Side-chain changes in a minibinder for a MerR family regulator

The target was a DNA-binding transcriptional regulator of the MerR family from Pseudonocardiaceae.

Target sequence: MKIGELARTTGVSPRLLRYYEEQGLLVSHRVGTGHRRYAADAPTVVGHIRTLLAAGLPTSVIRGVLPCVTGAGPRLHECVVGVLRDQLRGVDERIGALRQTRAALADLLATAEQHHDTDQDVDQDTPDQRQTAPVVRSVA

Starting sequence of the 82-residue minibinder: SLEAAVRAEGEFTKAAIRVEFARIISSRSASMREFLQGKGVDPDEENAIVQEHVGFMEGKKQQLLDIAEAAEQEALREAAQQ

A model of the two together, with the target as the first chain:
Amino acid sequence: MKIGELARTTGVSPRLLRYYEEQGLLVSHRVGTGHRRYAADAPTVVGHIRTLLAAGLPTSVIRGVLPCVTGAGPRLHECVVGVLRDQLRGVDERIGALRQTRAALADLLATAEQHHDTDQDVDQDTPDQRQTAPVVRSVA
Amino acid sequence: SLEAAVRAEGEFTKAAIRVEFARIISSRSASMREFLQGKGVDPDEENAIVQEHVGFMEGKKQQLLDIAEAAEQEALREAAQQ
Repeated sequence: MKIGELARTTGVSPRLLRYYEEQGLLVSHRVGTGHRRYAADAPTVVGHIRTLLAAGLPTSVIRGVLPCVTGAGPRLHECVVGVLRDQLRGVDERIGALRQTRAALADLLATAEQHHDTDQDVDQDTPDQRQTAPVVRSVA
Repeated sequence: SLEAAVRAEGEFTKAAIRVEFARIISSRSASMREFLQGKGVDPDEENAIVQEHVGFMEGKKQQLLDIAEAAEQEALREAAQQ
């Protein structure tokens, strides 16, 4: 098919489809006079490219996994499991870091709120409460 | 409370989705612009290509945020039955 038909079928502009081709993600061939032509499965390949992009995979990783997905069937286990596990581990590490940052901020906020409450009382002459442990309430 | 814990986890999940997509969009947009500039692409065409990609990614982000919201509401319904 020509690039115009591929663009209509996929809802992806011709300029973005050419960008995918230049990245090595989408393949075309020239017929006779040099017009680009795409295989009948090109809309499926574009769909895979966009799904993998939405998963946050780097372009180099997508380029490596597409042959396995577009080949004799999507047997991701045989071809790309190690790569996907590495990507998932990276995501898990970033999630862990966000949880640690959130916990640290929550601890600082609790300390500041205790200190603020103590300072309000200290305006009434009680300067020695800055070192008490944070107030902990039972949470049902 | 169980309800408060469900809401806190839902808020964290949606925040994590936003942070992760912001990172991915920023990084890939920068590499797209570098590649297109290296090829001498006109700035208006470069912007059009990058904005189409960003719009696609933001659509996917919104789909995940909607899924996370639906999961939170289901968990709240289950908590209310305790």

All structures and outcomes described here were predicted by computation, and none was measured.

The first candidate carried K39A, in the binder's first helix, where the lysine had no steady contact with the target. Our model suggested that K39A hindered recognition of the target, so the lysine stayed. The alanine had no steady partner either, and direct contacts did not explain the loss. One possibility is that a positive charge here was attracted, even at a distance, to the target's E22.

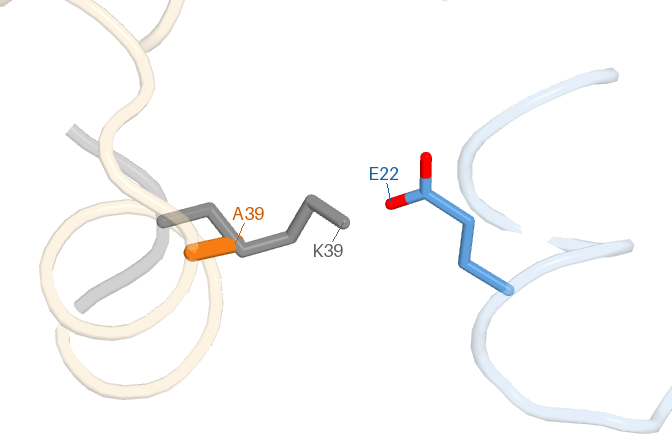
The binder's K39A change and target E22, with the old side chain in gray, the new one in orange and the target residue in blue. Throughout, dashed lines are the polar contacts of just the one model drawn; the text counts only contacts that most of the models share.

In the second helix, A48G removed a methyl group that rested against the target's R15. This change in the binder was predicted to leave binding about as it was, and it was not adopted. The glycine only grazed R15, which suggested that the alanine's small contact contributed little.

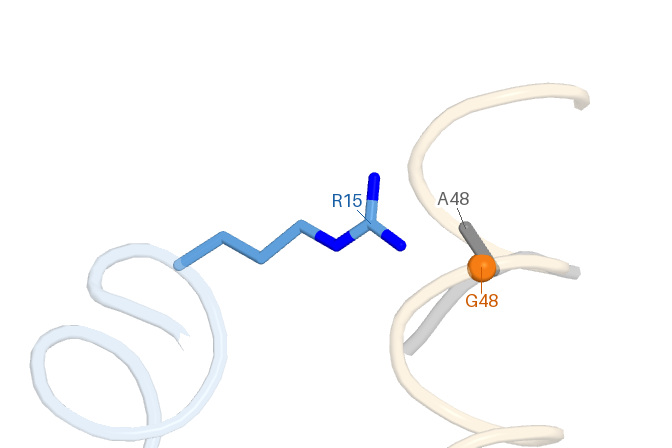
The binder's A48G change, shown with target R15.

The change A15L enlarged a first-helix alanine that had no consistent partner on the target. Against the best design so far, still the starting sequence, the A15L variant won on predicted affinity and was carried forward. The leucine packed against the target's L98, which the binder's F12 and V19 already touched. It probably spanned a gap that alanine was too short to fill, extending an existing hydrophobic patch.

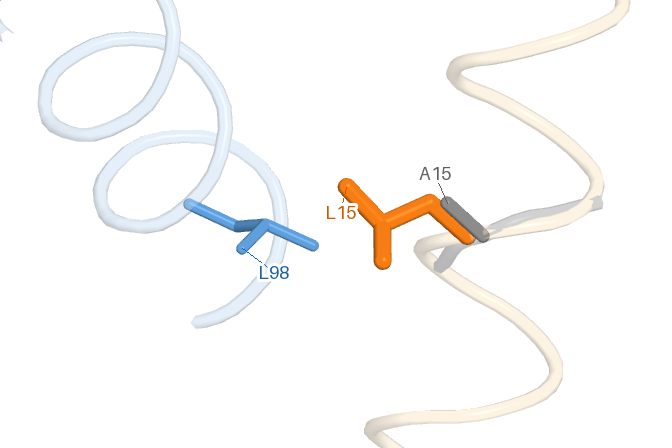
The binder's A15L change, shown with target L98.

The next candidate, E20Q, replaced a first-helix glutamate that formed a salt bridge with the target's R94. Our model suggested that the change impaired recognition, and the glutamate was retained. Glutamine still reached R94, but through a neutral hydrogen bond. Because the two side chains are nearly the same size and shape, the loss most likely came from removing the negative charge.

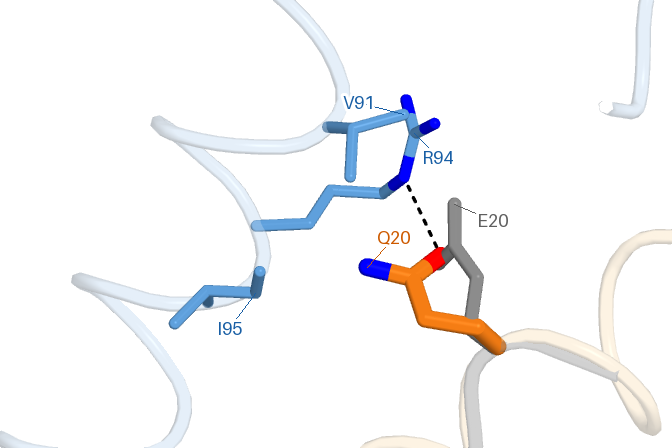
The binder's E20Q change, shown with target V91, R94 and I95.

At the same position, E20R exchanged the acidic partner of the target's R94 for an arginine. This change was predicted to weaken binding greatly and was set aside. The salt bridge disappeared, and the new side chain instead made a hydrogen bond to the backbone of the target's A55. Reversing the charge probably turned an attraction to R94 into a repulsion, which would explain why it cost more than neutralizing it.

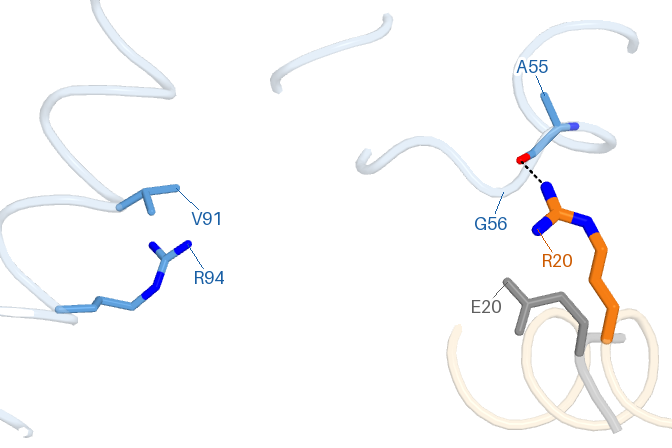
The binder's E20R change, shown with target A55, G56, V91 and R94.

One helical turn along, R23E altered a binder arginine that lay against the target's R94, bringing like charges close together. Compared with the best design so far, the R23E variant lost on predicted affinity, so the arginine remained. The glutamate found no steady target contact, although the binder's E20 now packed against R94. Arginines can stack their flat ends despite sharing a charge, and the original packing may have been worth more than relief from repulsion.

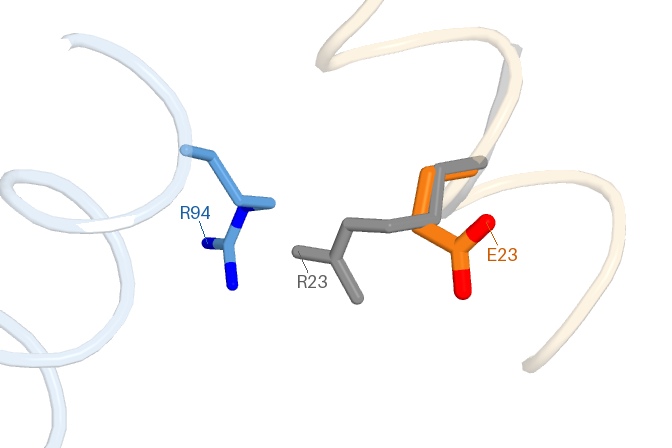
The binder's R23E change, shown with target R94.

The change F35Y added a hydroxyl group to a first-helix ring that sat against the target's Y19 and E22. Our model suggested that F35Y had little effect on recognition, and it was not kept. The tyrosine preserved that packing and made a hydrogen bond to E22, while the binder's K39 gained a salt bridge to the same residue. These polar interactions may have done no more than repay the cost of displacing water.

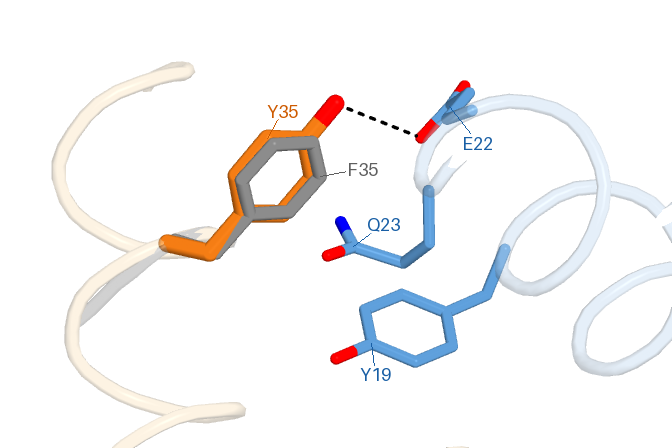
The binder's F35Y change, shown with target Y19, E22 and Q23.

The same exchange was made near the start of that helix as F12Y, where the phenylalanine packed against the target's I95, L98 and R99. This change in the binder was computed to weaken binding, and phenylalanine was retained. The tyrosine still touched I95 and R99, and it formed hydrogen bonds to R99 and the I95 backbone, but the packing against L98 was gone. Accommodating the hydroxyl probably drew the ring away from a more valuable hydrophobic contact.

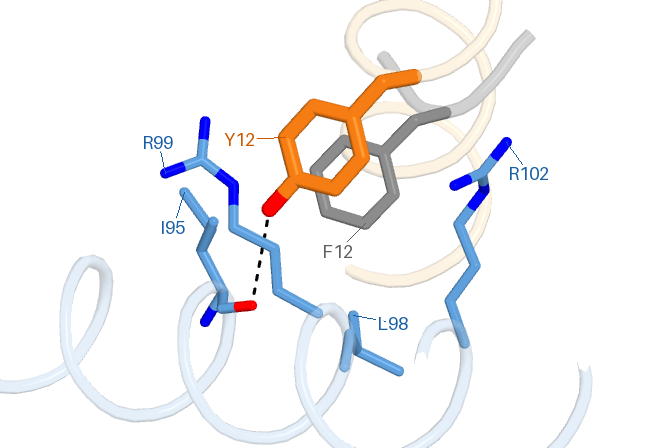
The binder's F12Y change, shown with target I95, L98, R99 and R102.

In the second helix, E52R replaced a glutamate that made hydrogen bonds to the backbone and side chain of the target's S13 and lay against S13 and L16. Against the best design so far, the E52R variant lost heavily on predicted affinity and was discarded. It could not be placed on the target with confidence, so its contacts were unknown. A likely cause was that arginine, a longer side chain and a hydrogen-bond donor, could not stand in for a carboxylate accepting bonds from the S13 loop.

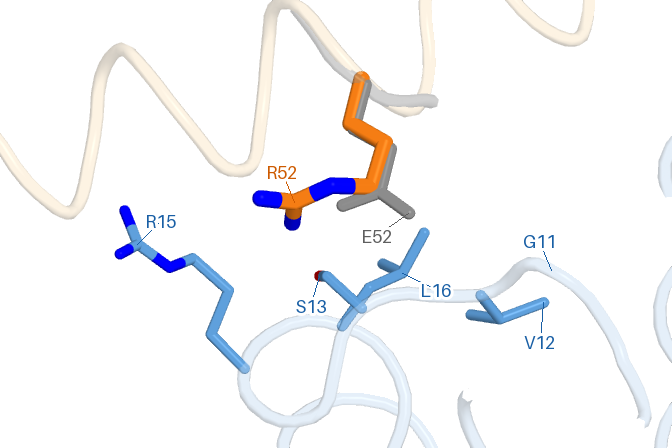
The E52R variant laid onto the earlier design's pose, shown with target G11, V12, S13, R15 and L16.

The next candidate carried F21R, at a first-helix phenylalanine that only brushed the target's A54. Our model suggested that recognition was essentially unaffected, and the change was not adopted. The arginine made a hydrogen bond to the A54 backbone. Elsewhere, the binder's E45 gained packing against the target's R15 while the binder's A48 lost it. The gains and losses were apparently either small or evenly balanced.

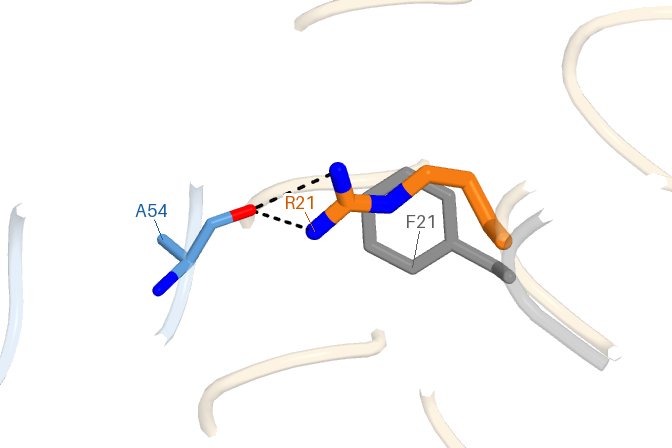
The binder's F21R change, shown with target A54.

The change F56Q put a polar amide in place of a second-helix ring that rested on the target's R50 and A54. It was predicted to weaken binding severely, so the phenylalanine stayed. No reliable arrangement of the complex emerged, and the glutamine's contacts could not be assigned. The ring had probably supplied a broad nonpolar surface over A54 and the hydrocarbon part of R50 that a flexible amide could not match.

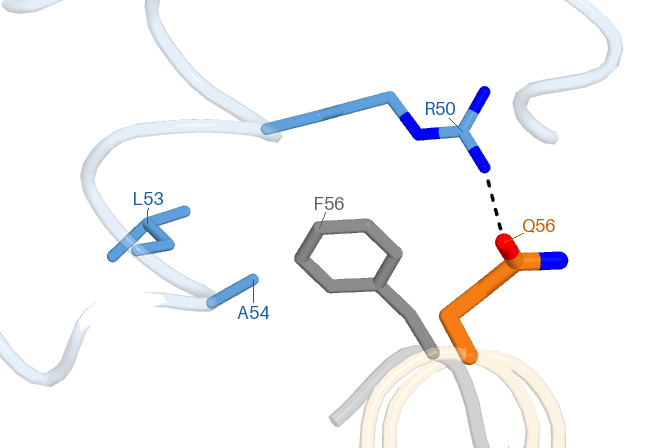
The binder's F56Q change, shown with target R50, L53 and A54.

Back in the first helix, R28Q shortened an arginine that leaned on the target's L53 and made a hydrogen bond to the backbone of its L57. Against the best design so far, the R28Q variant won on predicted affinity, and the change was carried forward alongside A15L. The glutamine made hydrogen bonds to the backbones of both L53 and L57, and the binder's F35 gained packing against the target's Q23. An amide can both donate and accept hydrogen bonds, which probably suited this exposed backbone better than arginine, whose side chain only donates.

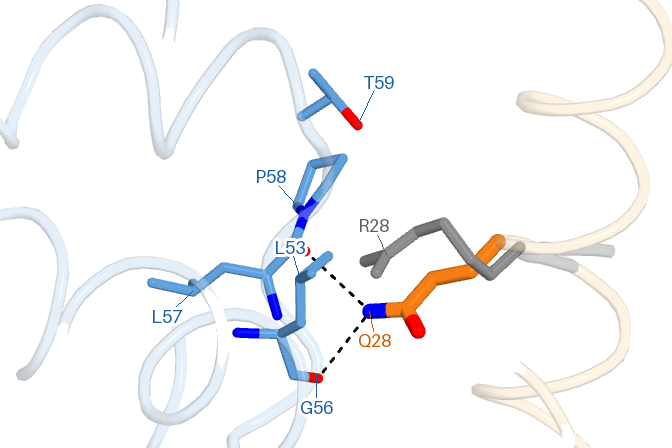
The binder's R28Q change, shown with target L53, G56, L57, P58 and T59.

On this new background, L36F enlarged a first-helix leucine that lay against the target's Y19. Our model suggested that L36F made no appreciable difference to recognition, and the leucine was kept. The phenylalanine also packed against Y19, but the binder's I49 moved its contact from Y19 to the target's L16, and the binder's E45 took over from A48 against the target's R15. The larger ring seemed to redistribute packing without improving it.

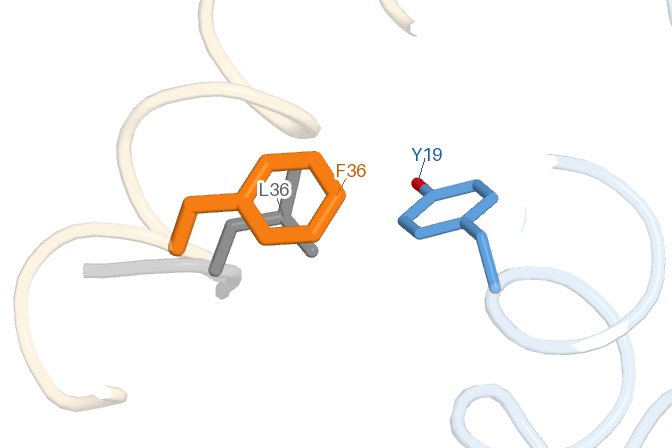
The binder's L36F change, shown with target Y19.

The change E20L placed a hydrophobic side chain where the binder's glutamate formed its salt bridge with the target's R94. This change was predicted to weaken binding and was not retained. The leucine packed against the target's R94 and I95, but apparently that did not make up for the lost charge pairing. Polar, positive and nonpolar replacements had now all fallen short, pointing to negative charge as the useful property at this position.

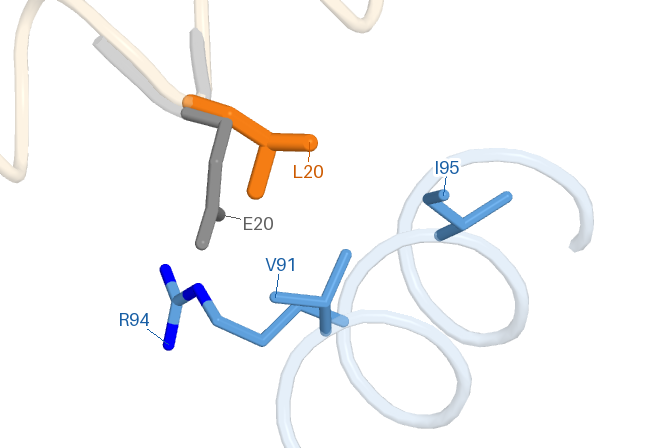
The binder's E20L change, shown with target V91, R94 and I95.

The next candidate, K39R, altered a lysine that in the current design made glancing contact with the target's E22. Against the best design so far, the K39R variant roughly tied on predicted affinity, so the lysine remained. The arginine lay against E22 and formed a salt bridge with it. Taken with the loss for alanine, this suggested that a long, positive side chain was useful here, but that a closer pairing added little.

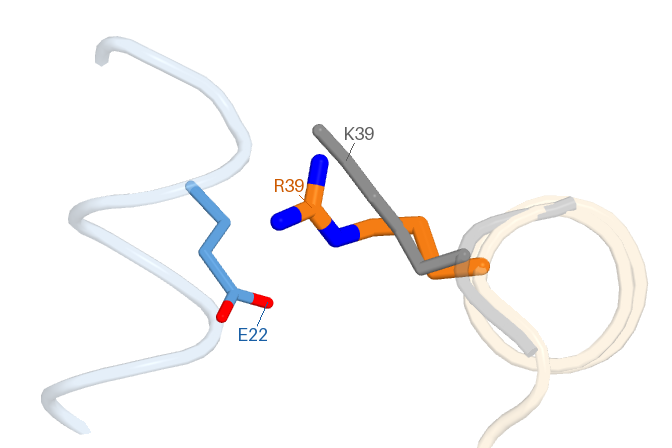
The binder's K39R change, shown with target E22.

Early in the first helix, E11D shortened a glutamate that just reached the target's R102. Our model suggested that E11D left recognition much the same, and it was not carried forward. The aspartate kept the negative charge but had no steady target contact. The original touch at the edge of the interface had probably been too light to matter.

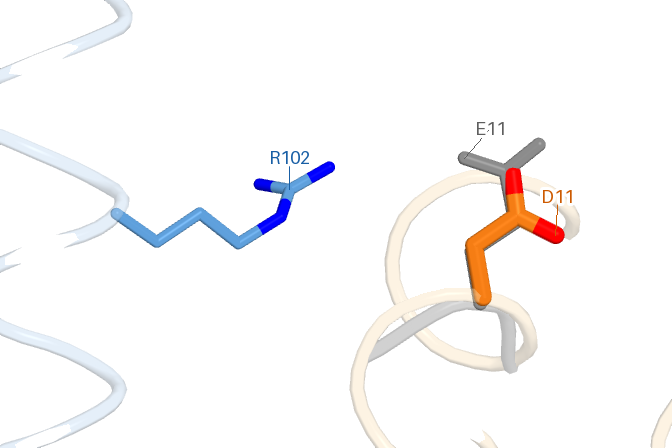
The binder's E11D change, shown with target R102.

The change F56Q was then made in the design containing R28Q, again removing the ring that covered the target's R50 and A54. It was predicted to weaken binding, though by a smaller margin than before, and the phenylalanine was retained. This time the contacts could be read: the glutamine packed against R50 and made a hydrogen bond to it, but no longer packed against A54. The Q28 background may have helped hold the complex in place, yet both results suggested that the amide was a poor substitute for the ring.

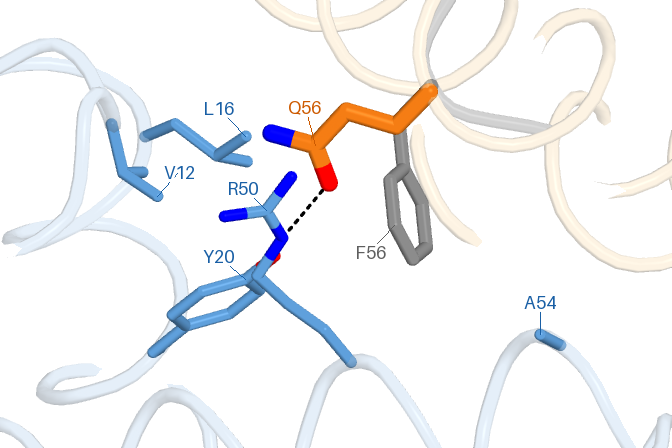
The binder's F56Q change, shown with target V12, L16, Y20, R50 and A54.

The best design overall was A15L/R28Q. Its predicted binding was far better than that of the starting design, and its interface was modelled with confidence.

Final sequence: SLEAAVRAEGEFTKLAIRVEFARIISSQSASMREFLQGKGVDPDEENAIVQEHVGFMEGKKQQLLDIAEAAEQEALREAAQQ

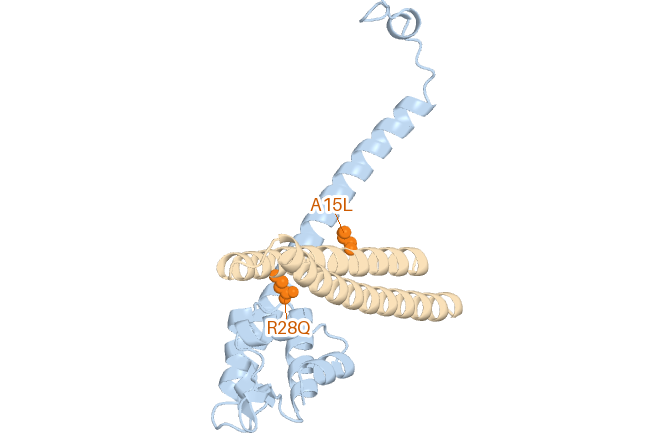
The whole final complex, with the target in pale blue, the binder in pale orange and the changed side chains, L15 and Q28, as orange spheres.

The predictions favored a binder that covered the target's I95 and L98 with nonpolar side chains: phenylalanine at binder position 12 and leucine at 15, beside V19. Next to that patch, they favored a negative charge at position 20 to pair with the target's R94, with arginine kept at 23. Glutamine at 28 suited the backbone of the target's L53 and L57, and either lysine or arginine served at 39, near the target's E22. On the second helix, they favored glutamate at 52 for the target's S13 loop and phenylalanine at 56 over its R50 and A54. The binder's M32, F35 and L36 gathered around the target's Y19, where tyrosine at 35 or phenylalanine at 36 was tolerated without benefit.

The changes to avoid, according to the predictions, were above all arginine at binder position 20 or 52 and glutamine in place of the ring at 56. Neutral replacements at 20, a hydroxyl on the ring at 12, glutamate at 23 and alanine at 39 also counted against a design. An added hydrogen bond or salt bridge was often not enough to help, and the predicted gains came from extending a hydrophobic patch and fitting an amide to exposed target backbone.